The target was a bacterial WYL domain-containing protein.

Target sequence: MSIADAIRTRKLLQFSYDGHPRTVEPHTYGIDGKGHQALRAYQVRGGSESGEYVGWKLFHVAEMRGTAILNQGFTGPRNGYKKGDKAFARIMAEL

Starting binder sequence: LLDLTGYDDVKTIELDKNGKPKKEKDIEILKNLDRSEYLIIYFAPGPYYKSKKKKYQWLMIYRKLKQ

In silico complex, binder last:
């Protein structure tokens, strides 16, 4: 099971990032302009430095810890999704 | 990646620096949890030296799905 698999099957991901638990809807996975693996995802539960956060975030995959694929799925792209996300030099999976 | 597609996520329980739940009601939840039905995963703070912020620890509780 991979991040690309979670996108293709529309499953939620859960992981630690910057010291906070994150539950996200993964949308785009690939390589950013600096050559690093990144994940564009809509966070549905969990925190950030400023408390609870719901919304878009670009995650650097190397900073994600304990990534799990959950049974819970999502039906489709969140408002604001852009196919062919220009933050990525190479897209390996998208919705 | 950890494959938890056999589980529903149920709850996140925040822990204090001593590993105790911050909220009193969460202590009661843990005391009464049926370990044959639930999986508990502990997330420790990483050794991340950028963490001048408070170290965060929590428990994730998942319920096993029936076949």
């Amino acid at each position: 099971m991979s991040i690309a698999d979670a996108i293709r099957t529309r499953k939620l991901l859960q992981f630690s990032y910057d010291g906070h638990p994150r539950t996200v809807e993964p949308h785009t996975y690939g390589i950013d302009g600096k050559g690093h693996q990144a994940l564009r995802a809509y966070q549905v539960r969990g925190g950030s430095e400023s408390g609870e956060y719901v919304g878009w975030k670009l995650f650097h995959v190397a900073e994600m810890r304990g990534t799990a694929i959950l049974n819970q799925g999502f039906t489709g792209p969140r408002n604001g999704y852009k196919k062919g996300d220009k933050a990525f030099a190479r897209i390996m999976a998208e919705l | 990646l950890l494959d938890l597609t056999g589980y529903d996520d149920v709850k996140t329980i925040e822990l204090d620096k001593n590993g105790k739940p911050k909220k009193e009601k969460d202590i009661e939840i843990l005391k009464n949890l049926d370990r044959s039905e639930y999986l508990i995963i502990y997330f420790a703070p990483g050794p991340y030296y950028k963490s001048k912020k408070k170290k965060y620890q929590w428990l994730m509780i998942y319920r096993k799905l029936k076949q």

All structures and binding effects described here were inferred by computation, not observed in experiments.

The first variant, L1I, left predicted binding essentially unchanged. In the binder's N-terminal loop, Leu1 lay against target Ser2, Ile3, Thr67 and Ile69. Isoleucine kept these partners and added Ala68, while binder Asp3 lost its contact with target Met1. One aliphatic side chain apparently served as well as the other, and Leu1 stayed.

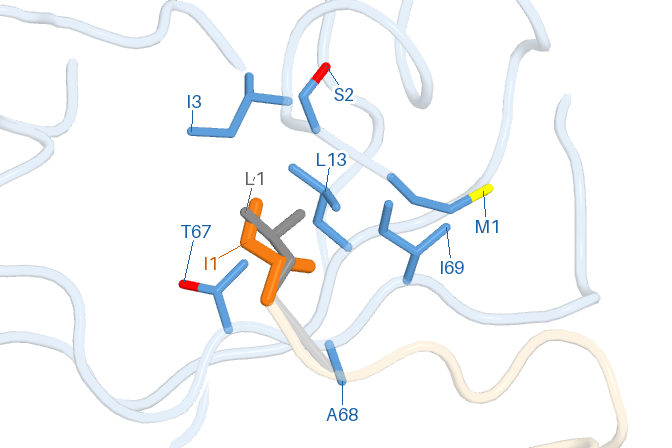
L1I near target Ser2, Ile3, Thr67 and Ile69, with the old side chain in gray, the new one in orange and target residues in blue. Each close-up shows one of several predicted models, with close polar atoms joined by dashes; the text follows the consensus of the predictions, so the two can differ.

Built from the starting design, L2F/L4E was predicted to be the weaker binder. Binder Leu2 and Leu4 had made backbone hydrogen bonds along target Thr67 to Ile69, and between them covered Ala68 and Leu70. The variant could not be placed reliably and was dropped. A charge on this nonpolar patch or the bulkier ring could have been responsible.

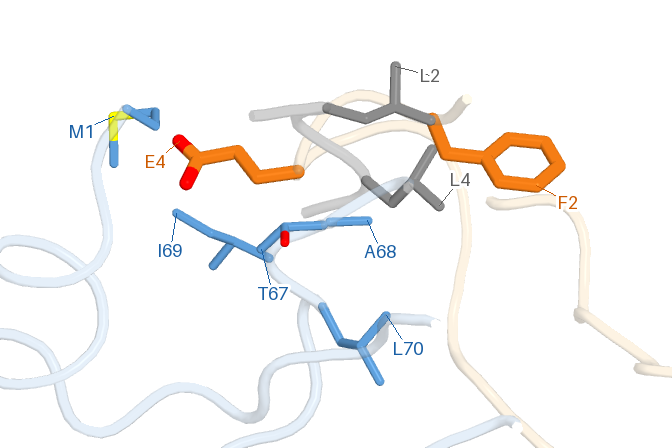
L2F/L4E beside target Thr67, Ala68, Ile69 and Leu70.

With G46W, modelled binding held steady. Binder Gly46, in a loop, had no lasting contact with the target, whereas tryptophan reached target Arg65. The extra contact brought no evident benefit, so the glycine was retained.

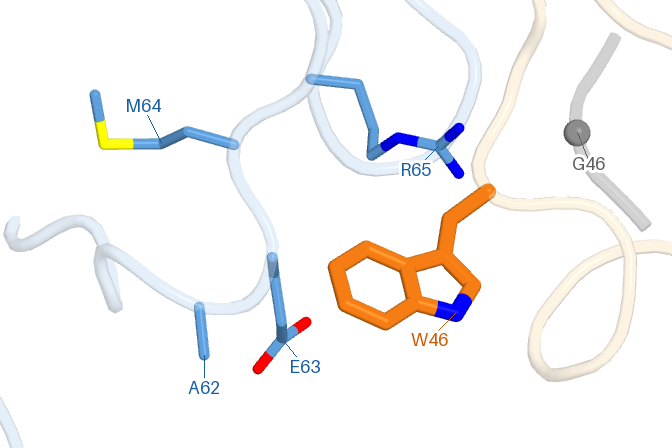
G46W with target Ala62, Glu63, Met64 and Arg65.

The binder bearing Y48L performed like the starting design in the predictions. Its loop residue Tyr48 had only grazed target Glu63, and leucine found no stable partner. Elsewhere, binder Lys55 gained a salt bridge to target Asp18, while binder Asp9 lost its hydrogen bond to target Gln14 and binder Tyr56 left target Gly19. These shifts may have cancelled out, and the edit was not kept.

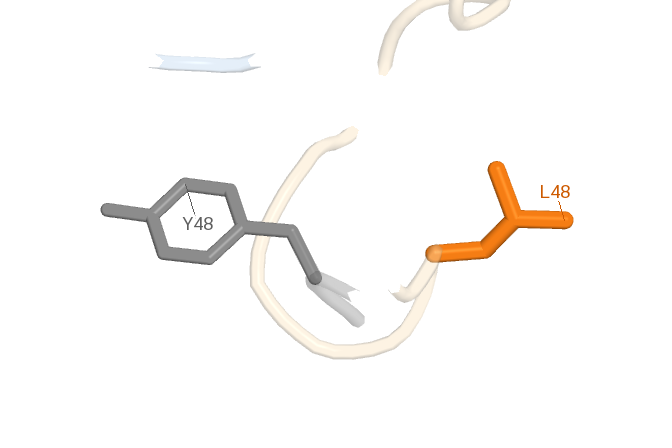
Y48L, with the old binder laid onto the new pose and no target residue close enough to draw.

For K53Y, computed affinity came out level. Neither lysine nor tyrosine at this binder loop position touched the target consistently, which probably explained the indifference. The starting design remained the best design so far.

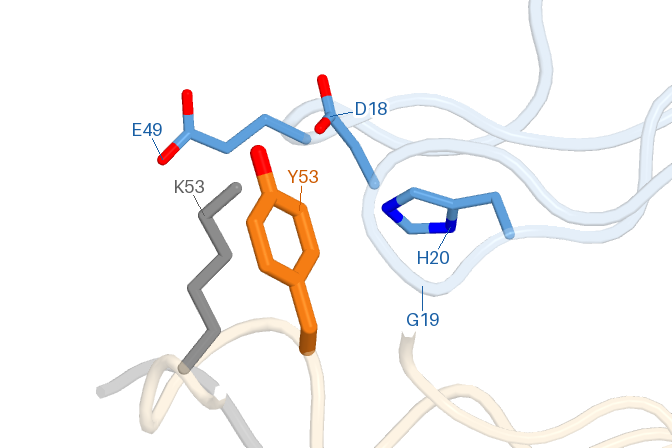
K53Y with target Asp18, Gly19, His20 and Glu49.

The D3V variant had impaired predicted binding and was set aside. Binder Asp3 had rested against target Met1, and with valine no dependable binding arrangement emerged. That modest contact did not readily explain the loss, although the edit may have disturbed the backbone pairing on either side of it.

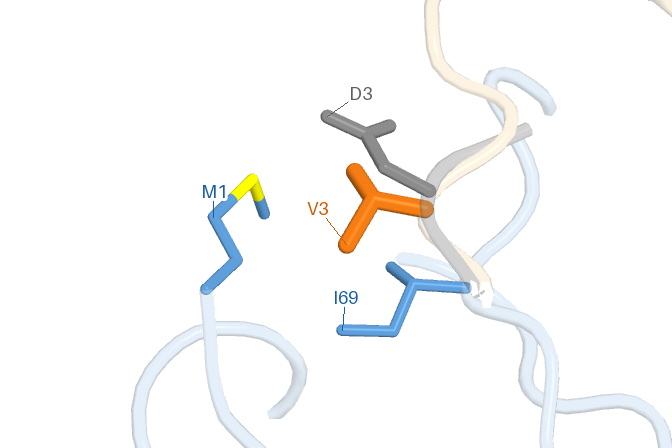
D3V near target Met1 and Ile69.

L4T, also made from the starting design, was expected to bind more weakly. Binder Leu4 had covered target Ala68 and Leu70 while its backbone bonded to Ile69, and the variant's position on the target was uncertain. Threonine is shorter and more polar, so the result suggested that this spot needed a substantial hydrophobic side chain. Leu4 stayed.

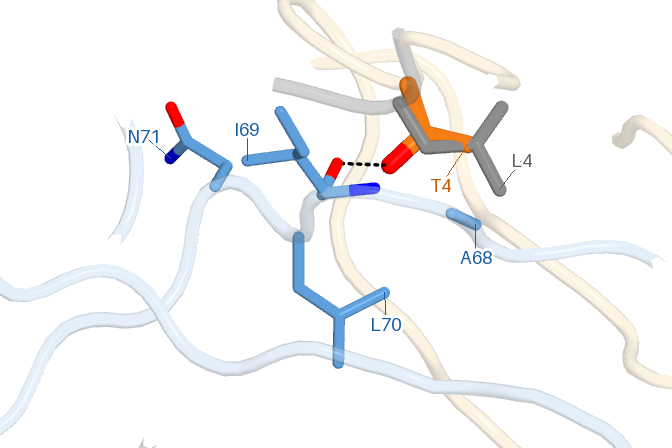
L4T beside target Ala68, Ile69, Leu70 and Asn71.

With W58Y, predicted binding improved. On the binder's third strand, Trp58 had lain across target Ser16, Gly19, His20 and Pro21. Tyrosine kept the packing against His20 and Pro21, gave up Gly19 and formed a hydrogen bond to Ser16. A smaller ring tipped with a hydroxyl plausibly suited this partly polar surface. The variant became the best design so far.

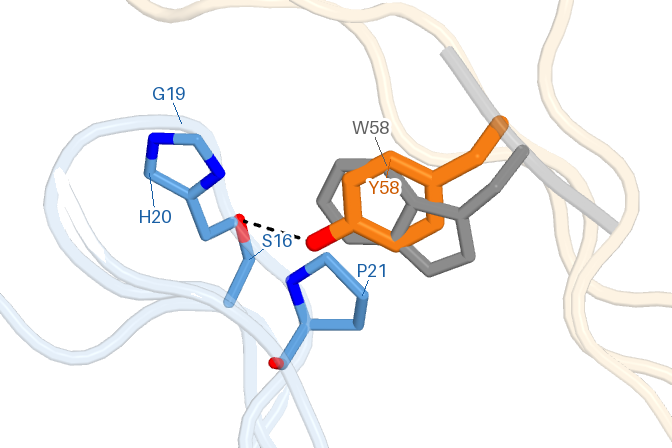
W58Y with target Ser16, Gly19, His20 and Pro21.

The binder bearing K50D fell far below the best design so far in predicted binding. Its loop residue Lys50 had only brushed target Asp18, yet the aspartate variant had no reliable placement and was discarded. Putting a negative charge near Asp18 may have caused repulsion, though so light a contact did not by itself account for the size of the loss.

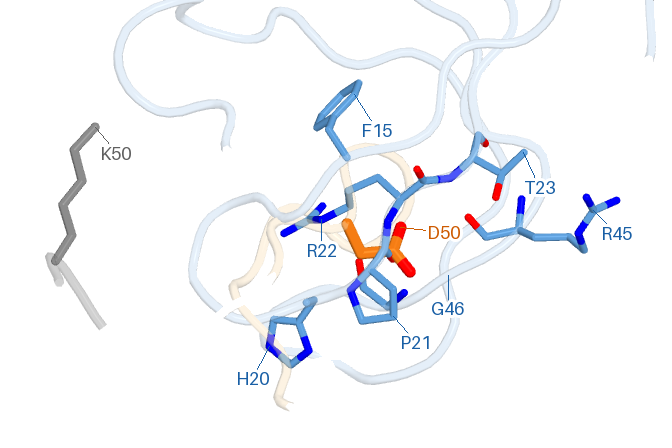
K50D, with the variant laid onto the earlier design's pose, shown with target His20, Pro21, Arg22 and Arg45.

For L2I/D9F, computed affinity went up. Binder Ile2 preserved the backbone bonds to target Thr67 and Ile69 and the packing on Ala68, and also reached Gly66. On the binder's first strand, Asp9 had made a hydrogen bond to target Gln14 and a salt bridge to Arg45, which Phe9 replaced with packing against Gln14. Binder Thr5 also gained contact with target Asn71 and lost its backbone bond to Ile69. This variant could not divide the credit between the edits, and both were carried forward.

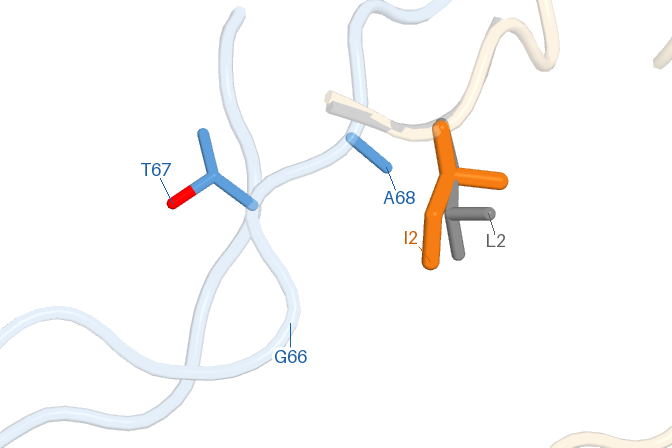
L2I beside target Gly66, Thr67 and Ala68.

The I41R variant showed greatly improved predicted binding. Ile41, on the binder's second strand, had made no lasting target contact, but arginine hydrogen-bonded to the backbone of target Gly66. Its length and its hydrogen-bond donors probably let it reach a group that isoleucine could not engage. Binder Phe43 also settled against target Phe15 and Pro21, binder Tyr58 moved its hydrogen bond from target Ser16 to His20, and binder Tyr49 left target Asp18 and Gly19. Some of the gain may therefore have come from a wider adjustment of the fit. This became the best design so far.

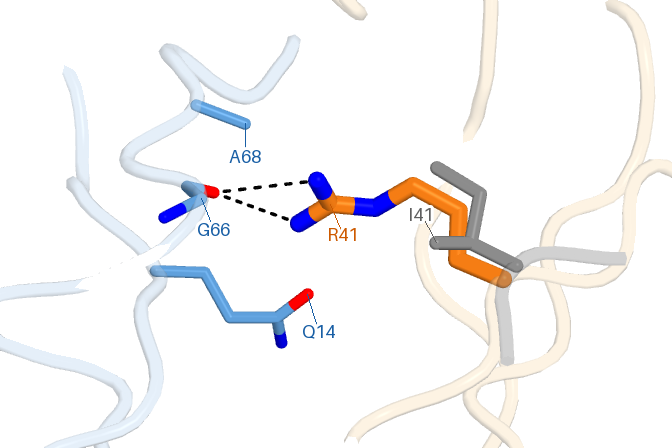
I41R with target Gln14, Gly66 and Ala68.

Built on that design, P47W/Y58N was the weaker binder in the predictions and was not kept. In a binder loop, Trp47 just reached target Asp18, where proline had no steady partner. Binder Asn58 still touched target Pro21 but lost tyrosine's packing and hydrogen bond with His20, and binder Tyr56 lost His20 too. Uncovering the histidine was a plausible cause, although the edits were not separated.

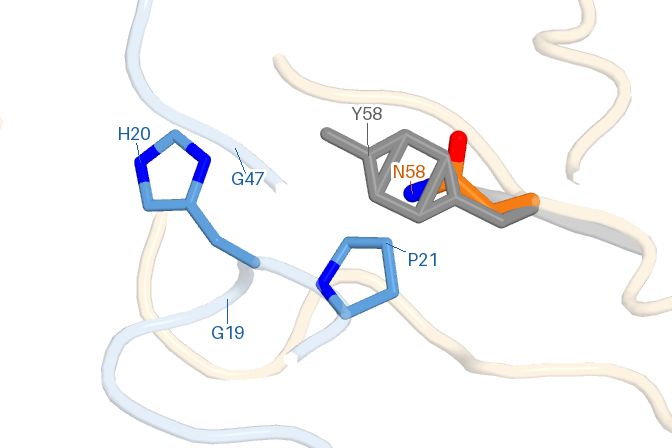
Y58N near target Gly19, His20 and Pro21.

With Y58T alone, modelled binding worsened. Like asparagine, threonine kept only target Pro21, and both it and binder Tyr56 were out of contact with target His20. A hydroxyl on a short side chain was apparently no substitute for the reach and flat surface of an aromatic ring, so Tyr58 stayed.

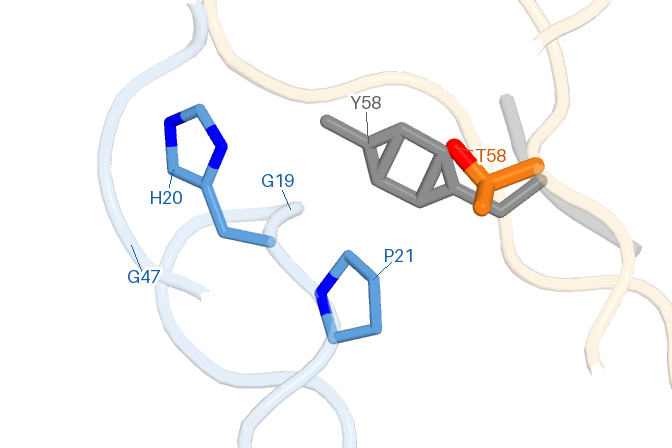
Y58T near target Gly19, His20 and Pro21.

The binder bearing R41M/Y48I was predicted to underperform the best design so far by a wide margin. Its Met41 could not make arginine's bond to target Gly66, and its Ile48 lost a faint contact with target Asp18. Binder Phe43 came off target Phe15 and Pro21, and binder Phe9 lost a backbone hydrogen bond to target Gln72. New contacts from binder Thr12 and Lys55 to target Pro21 and Asp18, respectively, did not compensate. The earlier tolerance of Y48L pointed toward the missing arginine without proving it the cause. Neither edit was kept.

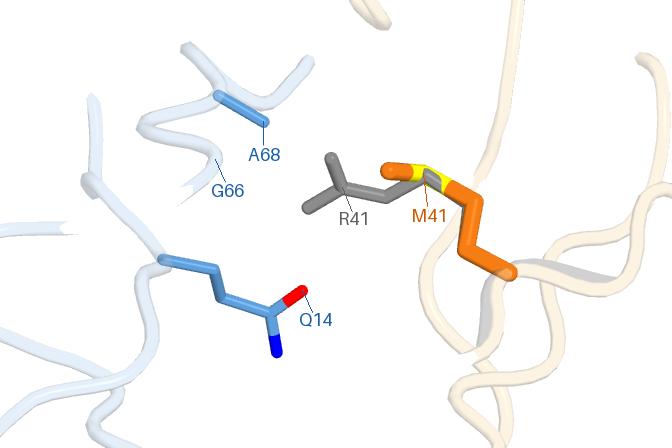
R41M with target Gln14, Gly66 and Ala68.

For L1Y, computed affinity dropped sharply. Binder Tyr1 retained leucine's contacts with target Ser2 and Thr67 but lost Ile3. Farther away, binder Tyr56 left target His20 and binder Tyr49 met target Asp18. Since isoleucine had been tolerated here, the site seemed to suit a compact aliphatic group better than a long, polar-tipped ring. Leu1 was retained.

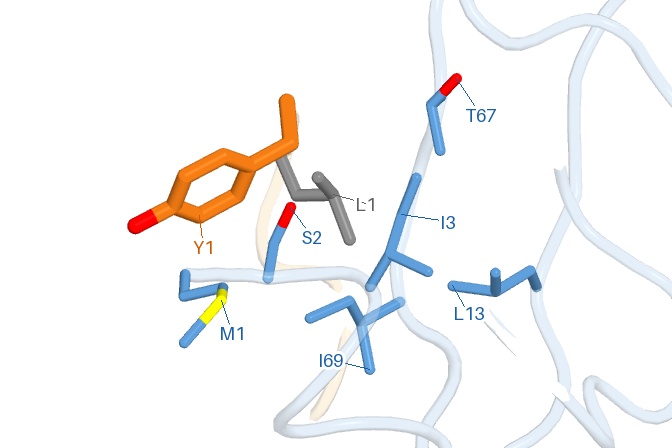
L1Y near target Ser2, Ile3 and Thr67.

The I2L variant, which restored the starting residue, had impaired predicted binding. Leucine kept the backbone bonds to target Thr67 and Ile69 and the contact with Ala68, but not Gly66. Binder Phe43 lost target Phe15 and Pro21, binder Thr12 gained target Pro21, and binder Tyr58 switched its hydrogen bond back to target Ser16. This isolated a benefit of Ile2 in this design, perhaps from its branching close to the backbone, and the isoleucine stayed.

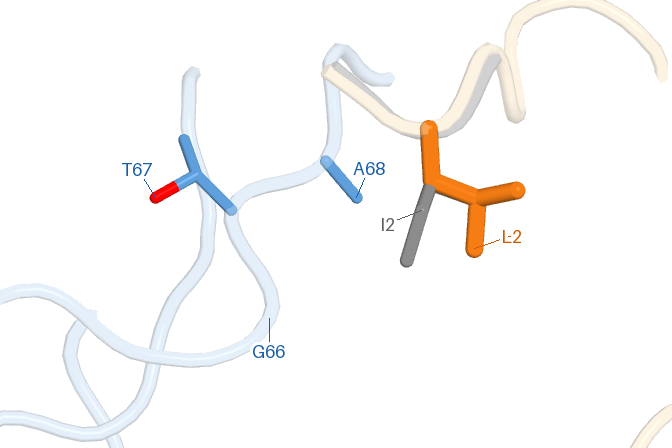
I2L beside target Gly66, Thr67 and Ala68.

L4E/R41Y, built from the best design so far, was expected to be a far weaker binder and could not be positioned with confidence. It replaced both binder Leu4, which covered target Ala68 and Leu70, and binder Arg41, which bonded to target Gly66. Earlier variants suggested that either loss could hurt, but their shares were unknown. Both edits were dropped.

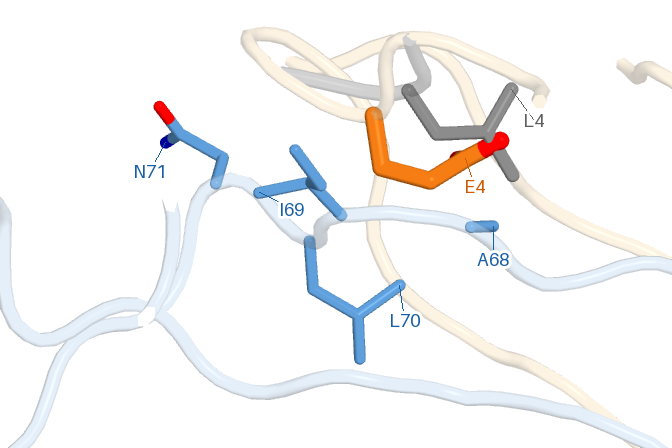
L4E beside target Ala68, Ile69, Leu70 and Asn71.

With L1H/R41L, predicted binding worsened greatly, and no trustworthy complex emerged. Histidine put a polar ring where binder Leu1 had met target Ser2, Ile3 and Thr67, while leucine at binder position 41 had no side-chain donor for target Gly66. Either or both may have caused the decline, and neither was kept.

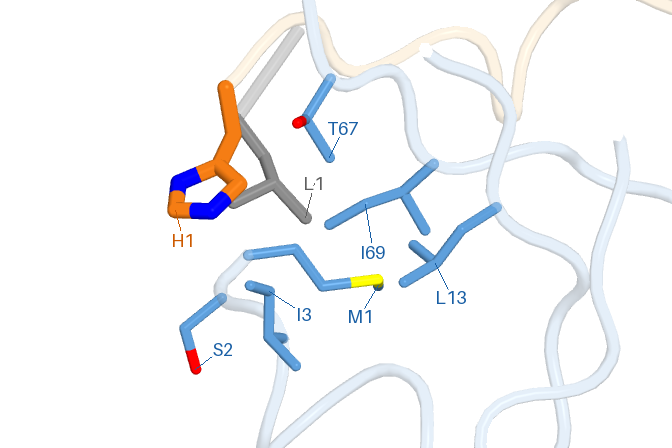
L1H near target Ser2, Ile3 and Thr67.

The best design overall carried L2I/D9F/I41R/W58Y. It was predicted to bind far better than the starting design, and its interface was modelled with confidence.

Final binder sequence: LIDLTGYDFVKTIELDKNGKPKKEKDIEILKNLDRSEYLIRYFAPGPYYKSKKKKYQYLMIYRKLKQ

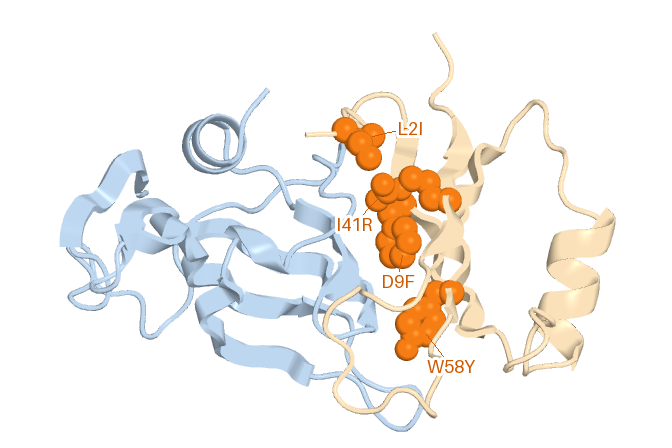
The final complex, with the target in pale blue, the binder in pale orange and the side chains of L2I/D9F/I41R/W58Y as orange spheres.

The predictions favored a binder whose N-terminal loop paired backbone to backbone with target Thr67 and Ile69 and presented aliphatic side chains. That meant leucine or isoleucine at position 1 against target Ile3, isoleucine at position 2 against target Gly66 and Ala68, and leucine at position 4 over target Ala68 and Leu70. From the binder's strands, they favored arginine at position 41, reaching the backbone of target Gly66, and an aromatic ring at position 58, preferably tyrosine, against target His20 and Pro21. In the final model, binder Phe43 also covered target Phe15, Ser16 and Pro21, while binder Phe9, Met60 and Tyr62 gathered around target Gln14, although none of these residues was tested on its own.

Single edits at binder loop positions 46, 48 and 53 offered no predicted gain. The predictions argued against tyrosine at position 1, valine at position 3, polar replacements for Leu4, aspartate at position 50 and short side chains at position 58. Every variant that gave up Arg41, always alongside another edit, was predicted to bind far more weakly.